# Side-chain changes in a minibinder against an FCD domain-containing protein

The target is an FCD domain-containing protein from *Streptoalloteichus hindustanus*.

Target sequence: MARCGTVFGRYLAAVQRFVAQLDQPEDAARLGGMTRAVLGGDGAAMITFLCTARKCLTTHNAPEGLWAWHEKALAIVIDRAVAGSALERLDSETHQRMLRSYRSAGGSPVDL

Starting binder sequence: MLTKEEEEYYEIKLNAFKKFMKKIKKSVKDPEFLKDIEEMIMGYVSGGLNPKEYKKVWDKVLG

A model of the two together, with the target as the first chain:
């Protein structure tokens, strides 16, 4: 299995393909420069990539499918940070119950 | 109207957001880019709250 098989890895690859089709070397260089830190799993790098990519997707009117991947990738990074923070304050069972309730109430990505 | 459990969950999310922004501010110095990051994350974190609910929970988290 390739290291880009995760949700974020697939999002990263989709963004890179989108930018390559645009023939925009500045955007390609900016996003490419973040790749190692992002694949290393650094949450701050993932957020920085998401924000940089969001600007590119907006500027170039990215298709709805790519925006769905963006939202899914953002949700994963934020939900992992929430889970890590909650373990400092709530027991694990209570935390997992609340995450399940949140996801049922509308924390899902756009329907694909 | 949020339940007690929902308020606690959003408080946890907003506290995680605060910790994330502290960490990001150590490596990102451009104030305009930091504002864009804050808006992106806050849009996700506050999803499902109307403005009054958001303010109530946020004021509690900020102290």
């Amino acid at each position: 299995m390739a290291r880009c098989g995760t949700v974020f890895g697939r999002y990263l690859a989709a963004v890179q393909r989108f930018v390559a089709q645009l023939d925009q070397p500045e955007d390609a260089a900016r996003l490419g420069g973040m790749t190692r830190a992002v694949l290393g799993g650094d949450g701050a790098a993932m957020i920085t990539f998401l924000c940089t990519a969001r600007k590119c997707l907006t500027t170039h009117n990215a298709p709805e499918g790519l925006w769905a991947w963006h939202e899914k990738a953002l949700a994963i990074v934020i939900d992992r940070a929430v889970a890590g923070s909650a373990l400092e304050r709530l027991d694990s069972e209570t935390h997992q119950r609340m995450l399940r309730s949140y996801r049922s109430a509308g924390g899902s990505p756009v329907d694909l | 109207m949020l339940t007690k459990e929902e308020e606690e969950y959003y408080e946890i999310k907003l506290n995680a957001f605060k910790k994330f922004m502290k960490k990001i501010k150590k490596s990102v110095k451009d104030p305009e880019f930091l504002k864009d990051i804050e808006e992106m994350i806050m849009g996700y974190v506050s999803g499902g709250l109307n403005p009054k609910e958001y303010k109530k929970v946020w004021d509690k988290v900020l102290g």

All structures and outcomes are computed rather than measured, with each effect inferred by comparing predicted interfaces.

## Trial 1: M40D+Y44W

The starting design is the first template, and both changes fall in its second helix. Met40 lies against target Leu50, Cys51, Arg54 and Leu74, while Tyr44 contacts target Leu74, Ala75 and Ile78 and hydrogen-bonds to Asp79.

The variant's predicted affinity is lower than the template's. It has no reliable binding pose. A charge among largely nonpolar residues is probably costly, although the bulkier tryptophan may contribute.

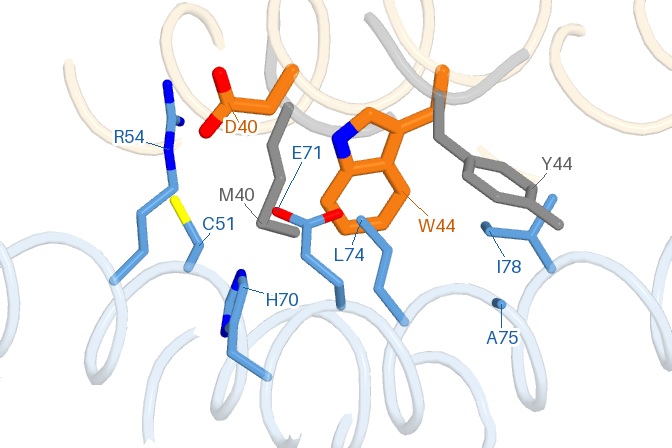
M40D+Y44W laid onto the template's pose near target Cys51, Arg54, Leu74 and Ile78, with old side chains gray, new ones orange and target residues blue. In every panel, a dashed line is a polar contact in that particular model; the text goes by what most predictions agree on, which may be fewer bonds.

## Trial 2: F17L

Phe17, in the binder's first helix, has no consistent contact with the target.

With F17L, modelled binding rises, and the variant becomes the template. Leu17 reaches target Ile78 and Val82, suggesting that leucine fits this nonpolar patch better than a rigid ring. Binder Phe20 gives up target Ile78, while binder Phe33 and Met40 gain target Lys55 and Ile47, respectively.

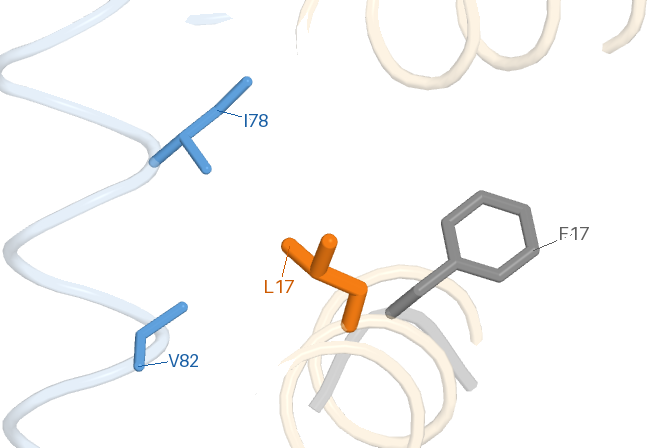
F17L beside target Ile78 and Val82.

## Trial 3: I41P

Ile41, in the binder's second helix, bridges target Ile47 and Ile78.

I41P is expected to leave the binder far less able to bind. Its placement becomes uncertain. Proline lacks the amide hydrogen that a helix needs, so it probably distorts the backbone as well as removing hydrophobic contact.

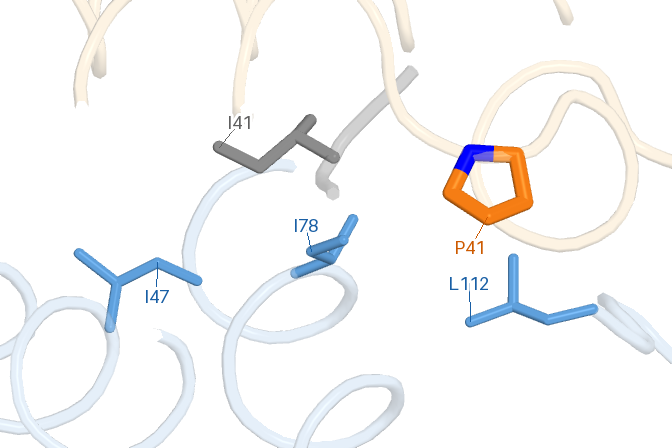
I41P laid onto the template's pose near target Ile47 and Ile78.

## Trial 4: Y9R+I41M

Binder Tyr9, in the first helix, rests on target Met98, and binder Ile41 on target Ile47 and Ile78.

If the binder takes on Y9R+I41M, its engagement is predicted to be impaired. It adopts a different pose, in which Arg9 has no stable partner and Met41 meets target Leu74 and Ile78. Losing either the aromatic ring or the link to target Ile47 could be responsible.

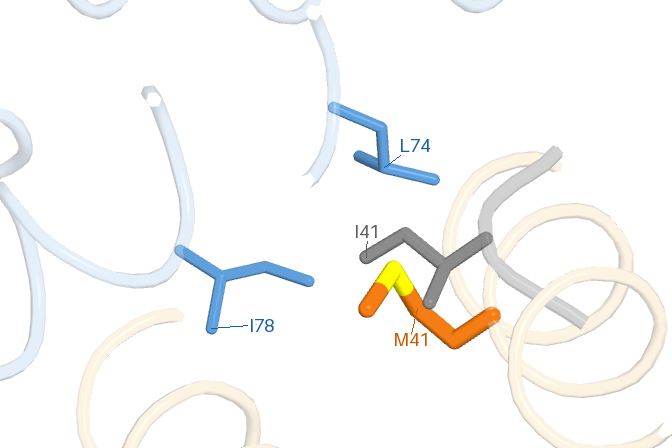
I41M near target Leu74 and Ile78, with the template laid onto the new pose.

## Trial 5: S27V+F33M

Ser27, in the binder's first helix, only grazes target Ala44. Phe33, in the second, covers target Thr48, Cys51 and Lys55.

With S27V+F33M in place, computed binding is about the same as for the template, which is retained. Val27 makes no lasting contact, Met33 keeps only target Cys51, and binder Lys19 approaches the similarly charged target Arg89. Hydrophobic character may therefore matter more than aromaticity at position 33.

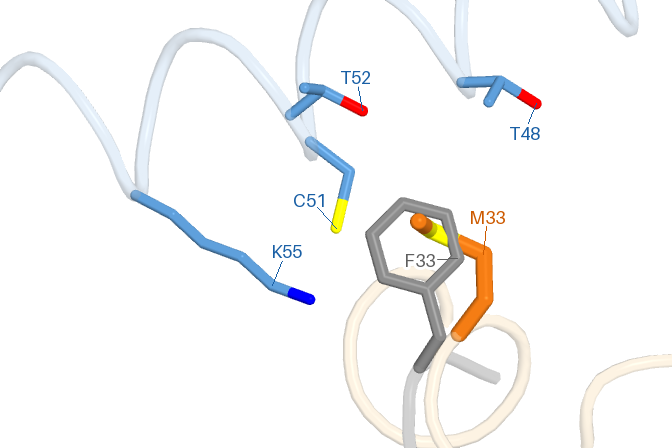
F33M beside target Thr48, Cys51 and Lys55.

## Trial 6: F20I+F33Y

Binder Phe20, in the first helix, sits against target Gly43, Ile47, Val77 and Ala81, while binder Phe33 meets target Thr48, Cys51 and Lys55.

The model indicates that F20I+F33Y weakens the interface. No dependable pose emerges, so contacts cannot explain the result. Isoleucine's branching near the backbone and tyrosine's added hydroxyl are both possible causes.

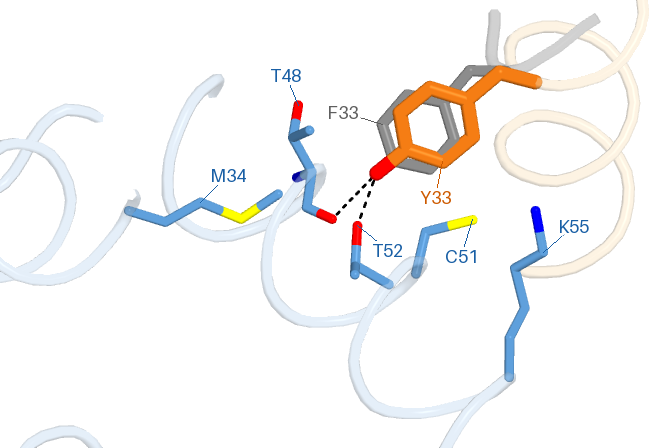
F33Y beside target Thr48, Cys51, Thr52 and Lys55.

## Trial 7: I24S

Ile24, in the binder's first helix, contacts target Ala44 and Ile47.

The predicted affinity of the I24S variant is far below the template's. The binder cannot be placed with confidence. A small, polar serine probably leaves this hydrophobic surface poorly covered.

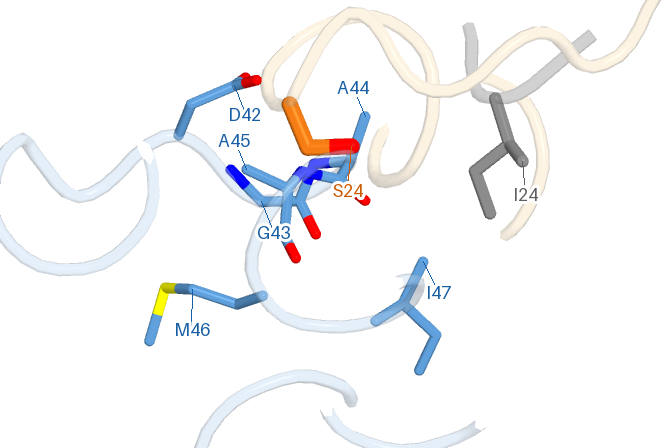
I24S laid onto the template's pose near target Gly43, Ala44 and Ile47.

## Trial 8: M40V

Binder Met40 extends among target Ile47, Leu50, Cys51, Arg54 and Leu74.

When M40V is tried, modelled binding drops sharply. The complex has no well-defined arrangement. Valine is also nonpolar, so the site appears to need methionine's reach and flexibility, although valine's lower helix propensity may add to the loss.

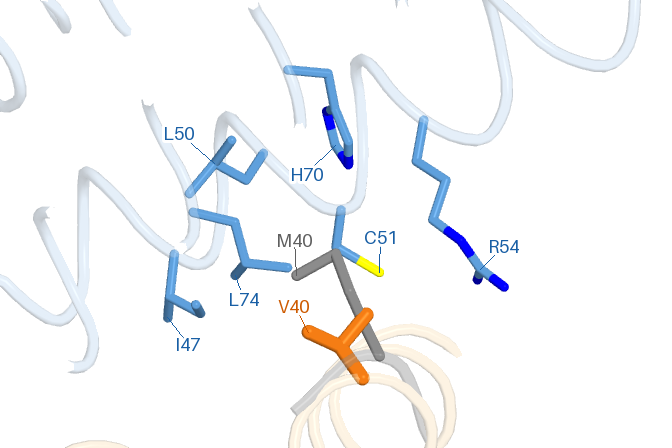
M40V laid onto the template's pose near target Leu50, Cys51, Arg54 and Leu74.

## Trial 9: I37F

Ile37, in the binder's second helix, lies against target Ile47 and Cys51.

I37F is predicted to make the binder much less able to bind. No trustworthy pose results. One plausible reading is that the space here is too tight for a phenyl ring.

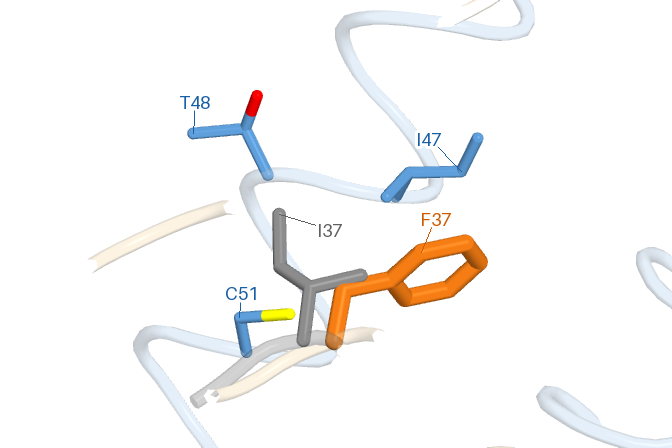
I37F beside target Ile47, Thr48 and Cys51.

## Trial 10: F20L+Y44H

In the template, Phe20 contacts target Gly43, Ile47, Val77 and Ala81, and Tyr44 contacts target Leu74, Ala75 and Ile78.

Once the binder carries F20L+Y44H, its engagement is expected to be enhanced, and this variant becomes the template. The pose shifts, with Leu20 touching only target Ile47 and His44 keeping tyrosine's partners. Binder Leu17, Met40 and Ile41 lose target Val82, Ile47 and Ile78, respectively. These contacts do not explain the gain, and neither change can be credited alone.

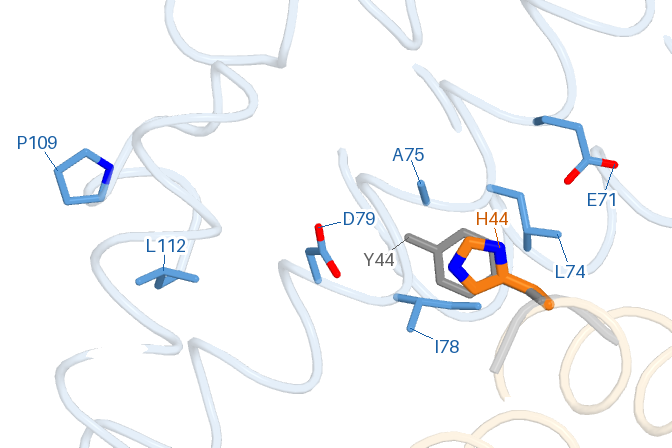
Y44H beside target Leu74, Ala75, Ile78 and Asp79.

## Trial 11: E8Q+F33D

Glu8, in the binder's first helix, just brushes target Thr94, whereas binder Phe33 lies across target Thr48, Cys51 and Lys55.

With E8Q+F33D in place, predicted binding is weaker than for the template. Gln8 has no regular partner, and Asp33 trades the ring's packing for a salt bridge to target Lys55. The ion pair probably fails to repay the lost nonpolar contact, though the two changes are not separated.

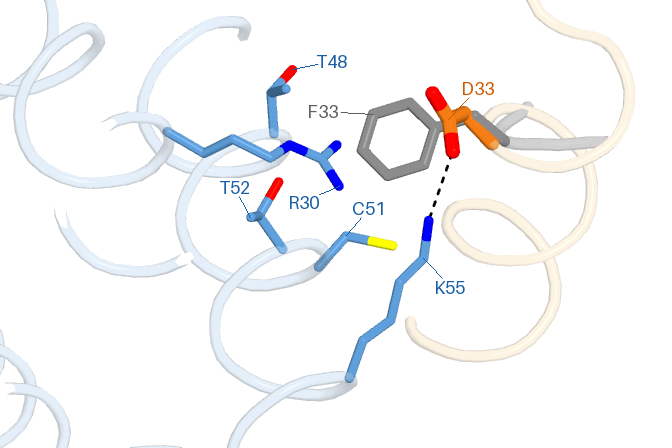
F33D beside target Thr48, Cys51 and Lys55.

## Trial 12: K19P+K23E

Both changes lie in the binder's first helix. Lys19 forms a salt bridge with target Glu88, and Lys23 has no persistent target contact.

According to the model, K19P+K23E greatly strengthens the interface, and both changes pass into the template. Pro19 makes no steady contact, and Glu23 only skims target Ala44. Elsewhere, binder Tyr9 gains target Thr94, while binder Leu17 and Ile41 recover target Val82 and Ile78, respectively. The benefit may be indirect, with proline adjusting the helix or glutamate easing repulsion in a lysine-rich stretch.

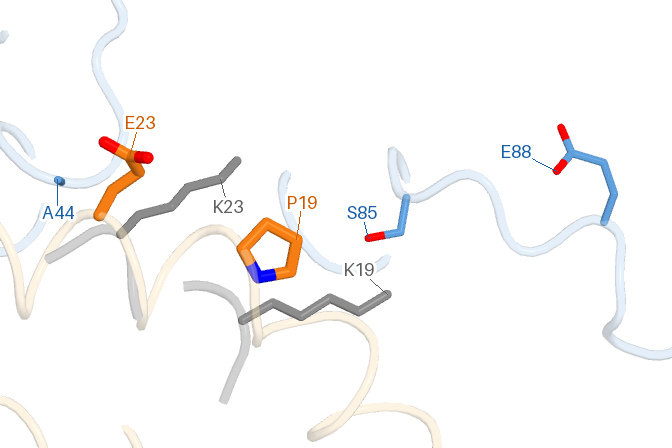
K19P+K23E with target Ala44, Ser85 and Glu88.

## Trial 13: Y9R

Binder Tyr9 now rests against target Thr94, Arg97 and Met98.

Compared with the template, the Y9R variant has lower computed affinity. Arg9 holds none of these contacts, and binder Ile12 loses target Met98. A ring probably suits this surface better than a positive charge near target Arg97, which may also account for part of the loss in trial 4.

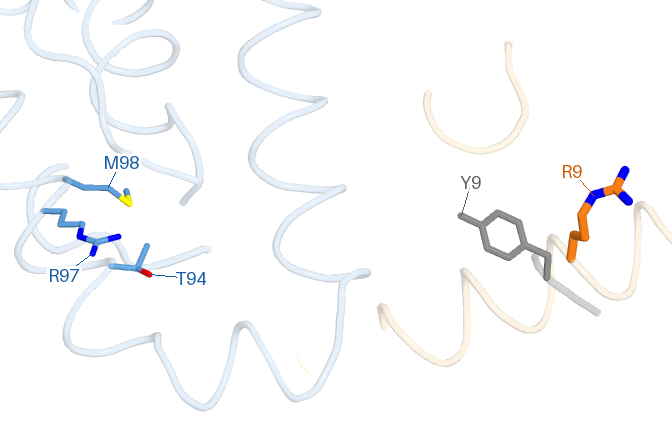
Y9R beside target Thr94, Arg97 and Met98.

## Trial 14: E6S+I37K

Glu6, early in the binder's first helix, has no stable target partner, while binder Ile37 contacts target Ile47 and Cys51.

On introducing E6S+I37K, modelled binding falls steeply. The pose is left unresolved. Burying lysine's charge against nonpolar residues is the likelier cause, although E6S is not tested alone.

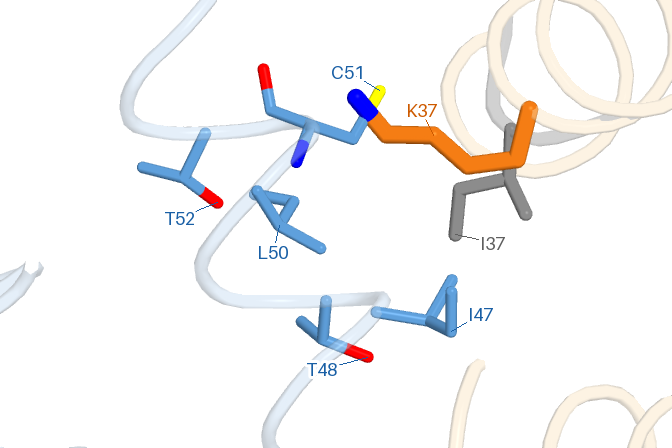
I37K laid onto the template's pose near target Ile47, Leu50 and Cys51.

## Trial 15: K13E+H44G

Binder Lys13, in the first helix, leans on target Val82, and binder His44 covers target Leu74, Ala75 and Ile78.

K13E+H44G is expected to leave the binder far less capable of binding. Glu13 only grazes target Val82 and Met98, and Gly44 scarcely reaches target Leu74 and Ile78. Binder Val45 picks up target Ile78, but binder Ile12, Leu17 and Ile37 lose contacts. Glycine removes a side chain and may loosen the helix, while the charge reversal could add to the cost.

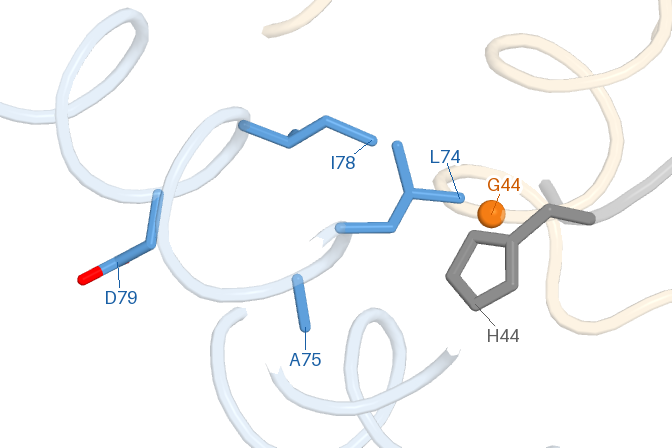
H44G beside target Leu74, Ala75, Ile78 and Asp79.

## Trial 16: K13P+L20V

In the template, Lys13 touches target Val82, and Leu20 meets target Gly43, Ile47 and Ala81.

If the binder acquires K13P+L20V, its engagement is predicted to be severely impaired. Pro13 makes only glancing contact with target Val82 and Met98, and Val20 sits against target Ala44 and Ile47. Binder Tyr9, Leu17 and Asp36 lose packing against target Met98, Ile78 and Lys55, respectively. Both new residues favor helices less than those they replace, so either could disturb the alignment.

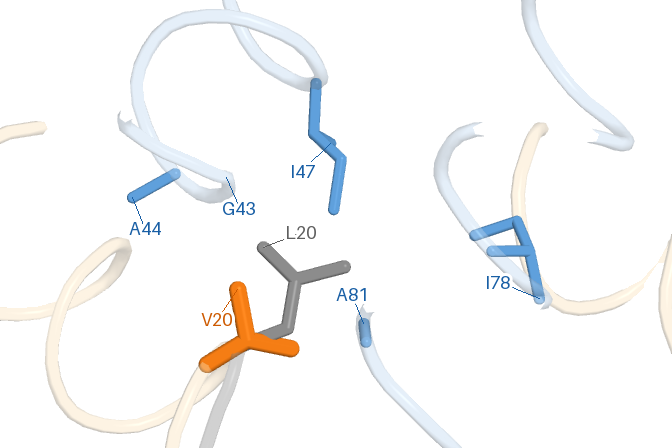
L20V beside target Gly43, Ala44, Ile47 and Ala81.

## Trial 17: A16Q

Ala16, in the binder's first helix, nestles against target Val82 and Leu87, and its backbone hydrogen-bonds to target Ser85.

With A16Q in place, computed binding is weaker than for the template. The pose shifts, and Gln16 contacts target Val82, Ser85 and Ala86 without that hydrogen bond. Binder Tyr9 exchanges target Arg97 for Leu90, and binder Tyr10 replaces Ile12 against target Met98. The longer side chain seems to prevent the close approach that alanine allows.

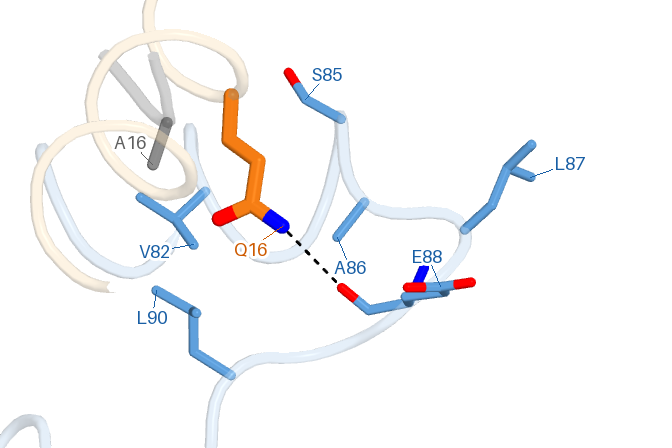
A16Q beside target Val82, Ser85, Ala86 and Leu87.

## Trial 18: K13L+H44G

These changes replace binder Lys13, which contacts target Val82, and binder His44, which contacts target Leu74, Ala75 and Ile78.

The model finds that K13L+H44G weakens the interface. In a shifted pose, Leu13 meets target Val82 and Leu87, while Gly44 hardly touches target Leu74 and Ile78. Binder Tyr9 and Ile12 gain target Leu87 but lose Arg97 and Met98, respectively, and binder Leu17 loses target Ile78. The loss is smaller than in trial 15, suggesting that, alongside Gly44, leucine suits the nonpolar surroundings of position 13 better than glutamate.

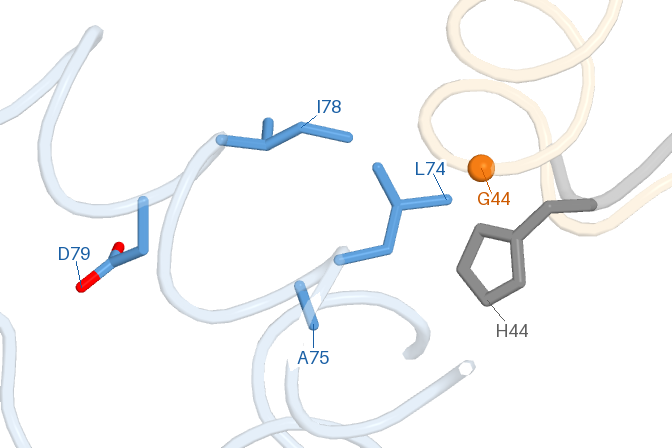
H44G with target Leu74, Ala75 and Ile78.

## What the predictions favor

The best design comes from trial 12 and carries F17L+K19P+F20L+K23E+Y44H. Its predicted binding is far stronger than that of the starting design, and its interface is modelled with confidence.

Final binder sequence: MLTKEEEEYYEIKLNALKPLMKEIKKSVKDPEFLKDIEEMIMGHVSGGLNPKEYKKVWDKVLG

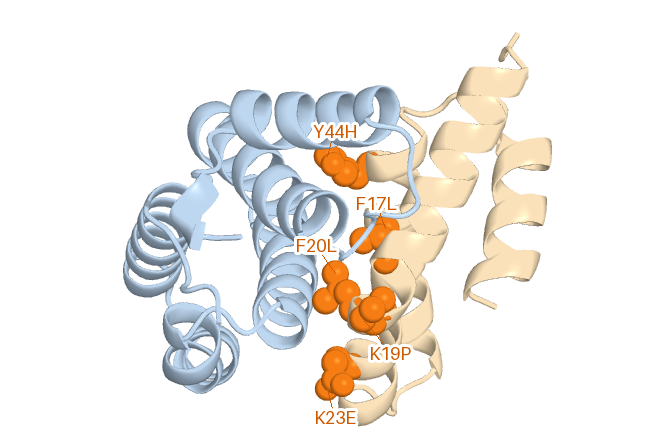
The whole final complex, with the target pale blue, the binder pale orange and side chains that differ from the start as orange spheres.

The predictions favor a largely hydrophobic, closely fitted face across both binder helices. On the first, they prefer tyrosine at position 9 against target Thr94, Arg97 and Met98, with binder Ile12 alongside, and a small alanine at 16 beside the target's Ser85 loop. Leucines at 17 and 20 and isoleucine at 24 cover the surface around target Ile47, Ile78 and Val82.

On the second helix, they favor isoleucines at 37 and 41 and a long, flexible methionine at 40, together covering target Ile47, Cys51, Leu74 and Ile78. Position 33 appears to accept phenylalanine or methionine, binder Asp36 pairs with target Lys55, and binder His44 lays a ring over target Leu74, Ala75 and Ile78. F20L+Y44H and K19P+K23E are supported only as pairs.

The predictions disfavor shortening binder residues 24 or 40, enlarging 16 or 37, and placing arginine at 9 or proline at 41. Combined changes also caution against charge at 33, 37 or 40, isoleucine or valine at 20, glutamate or proline at 13, and glycine at 44. Proline appears in a favored design only at position 19, where it lies outside the packed face.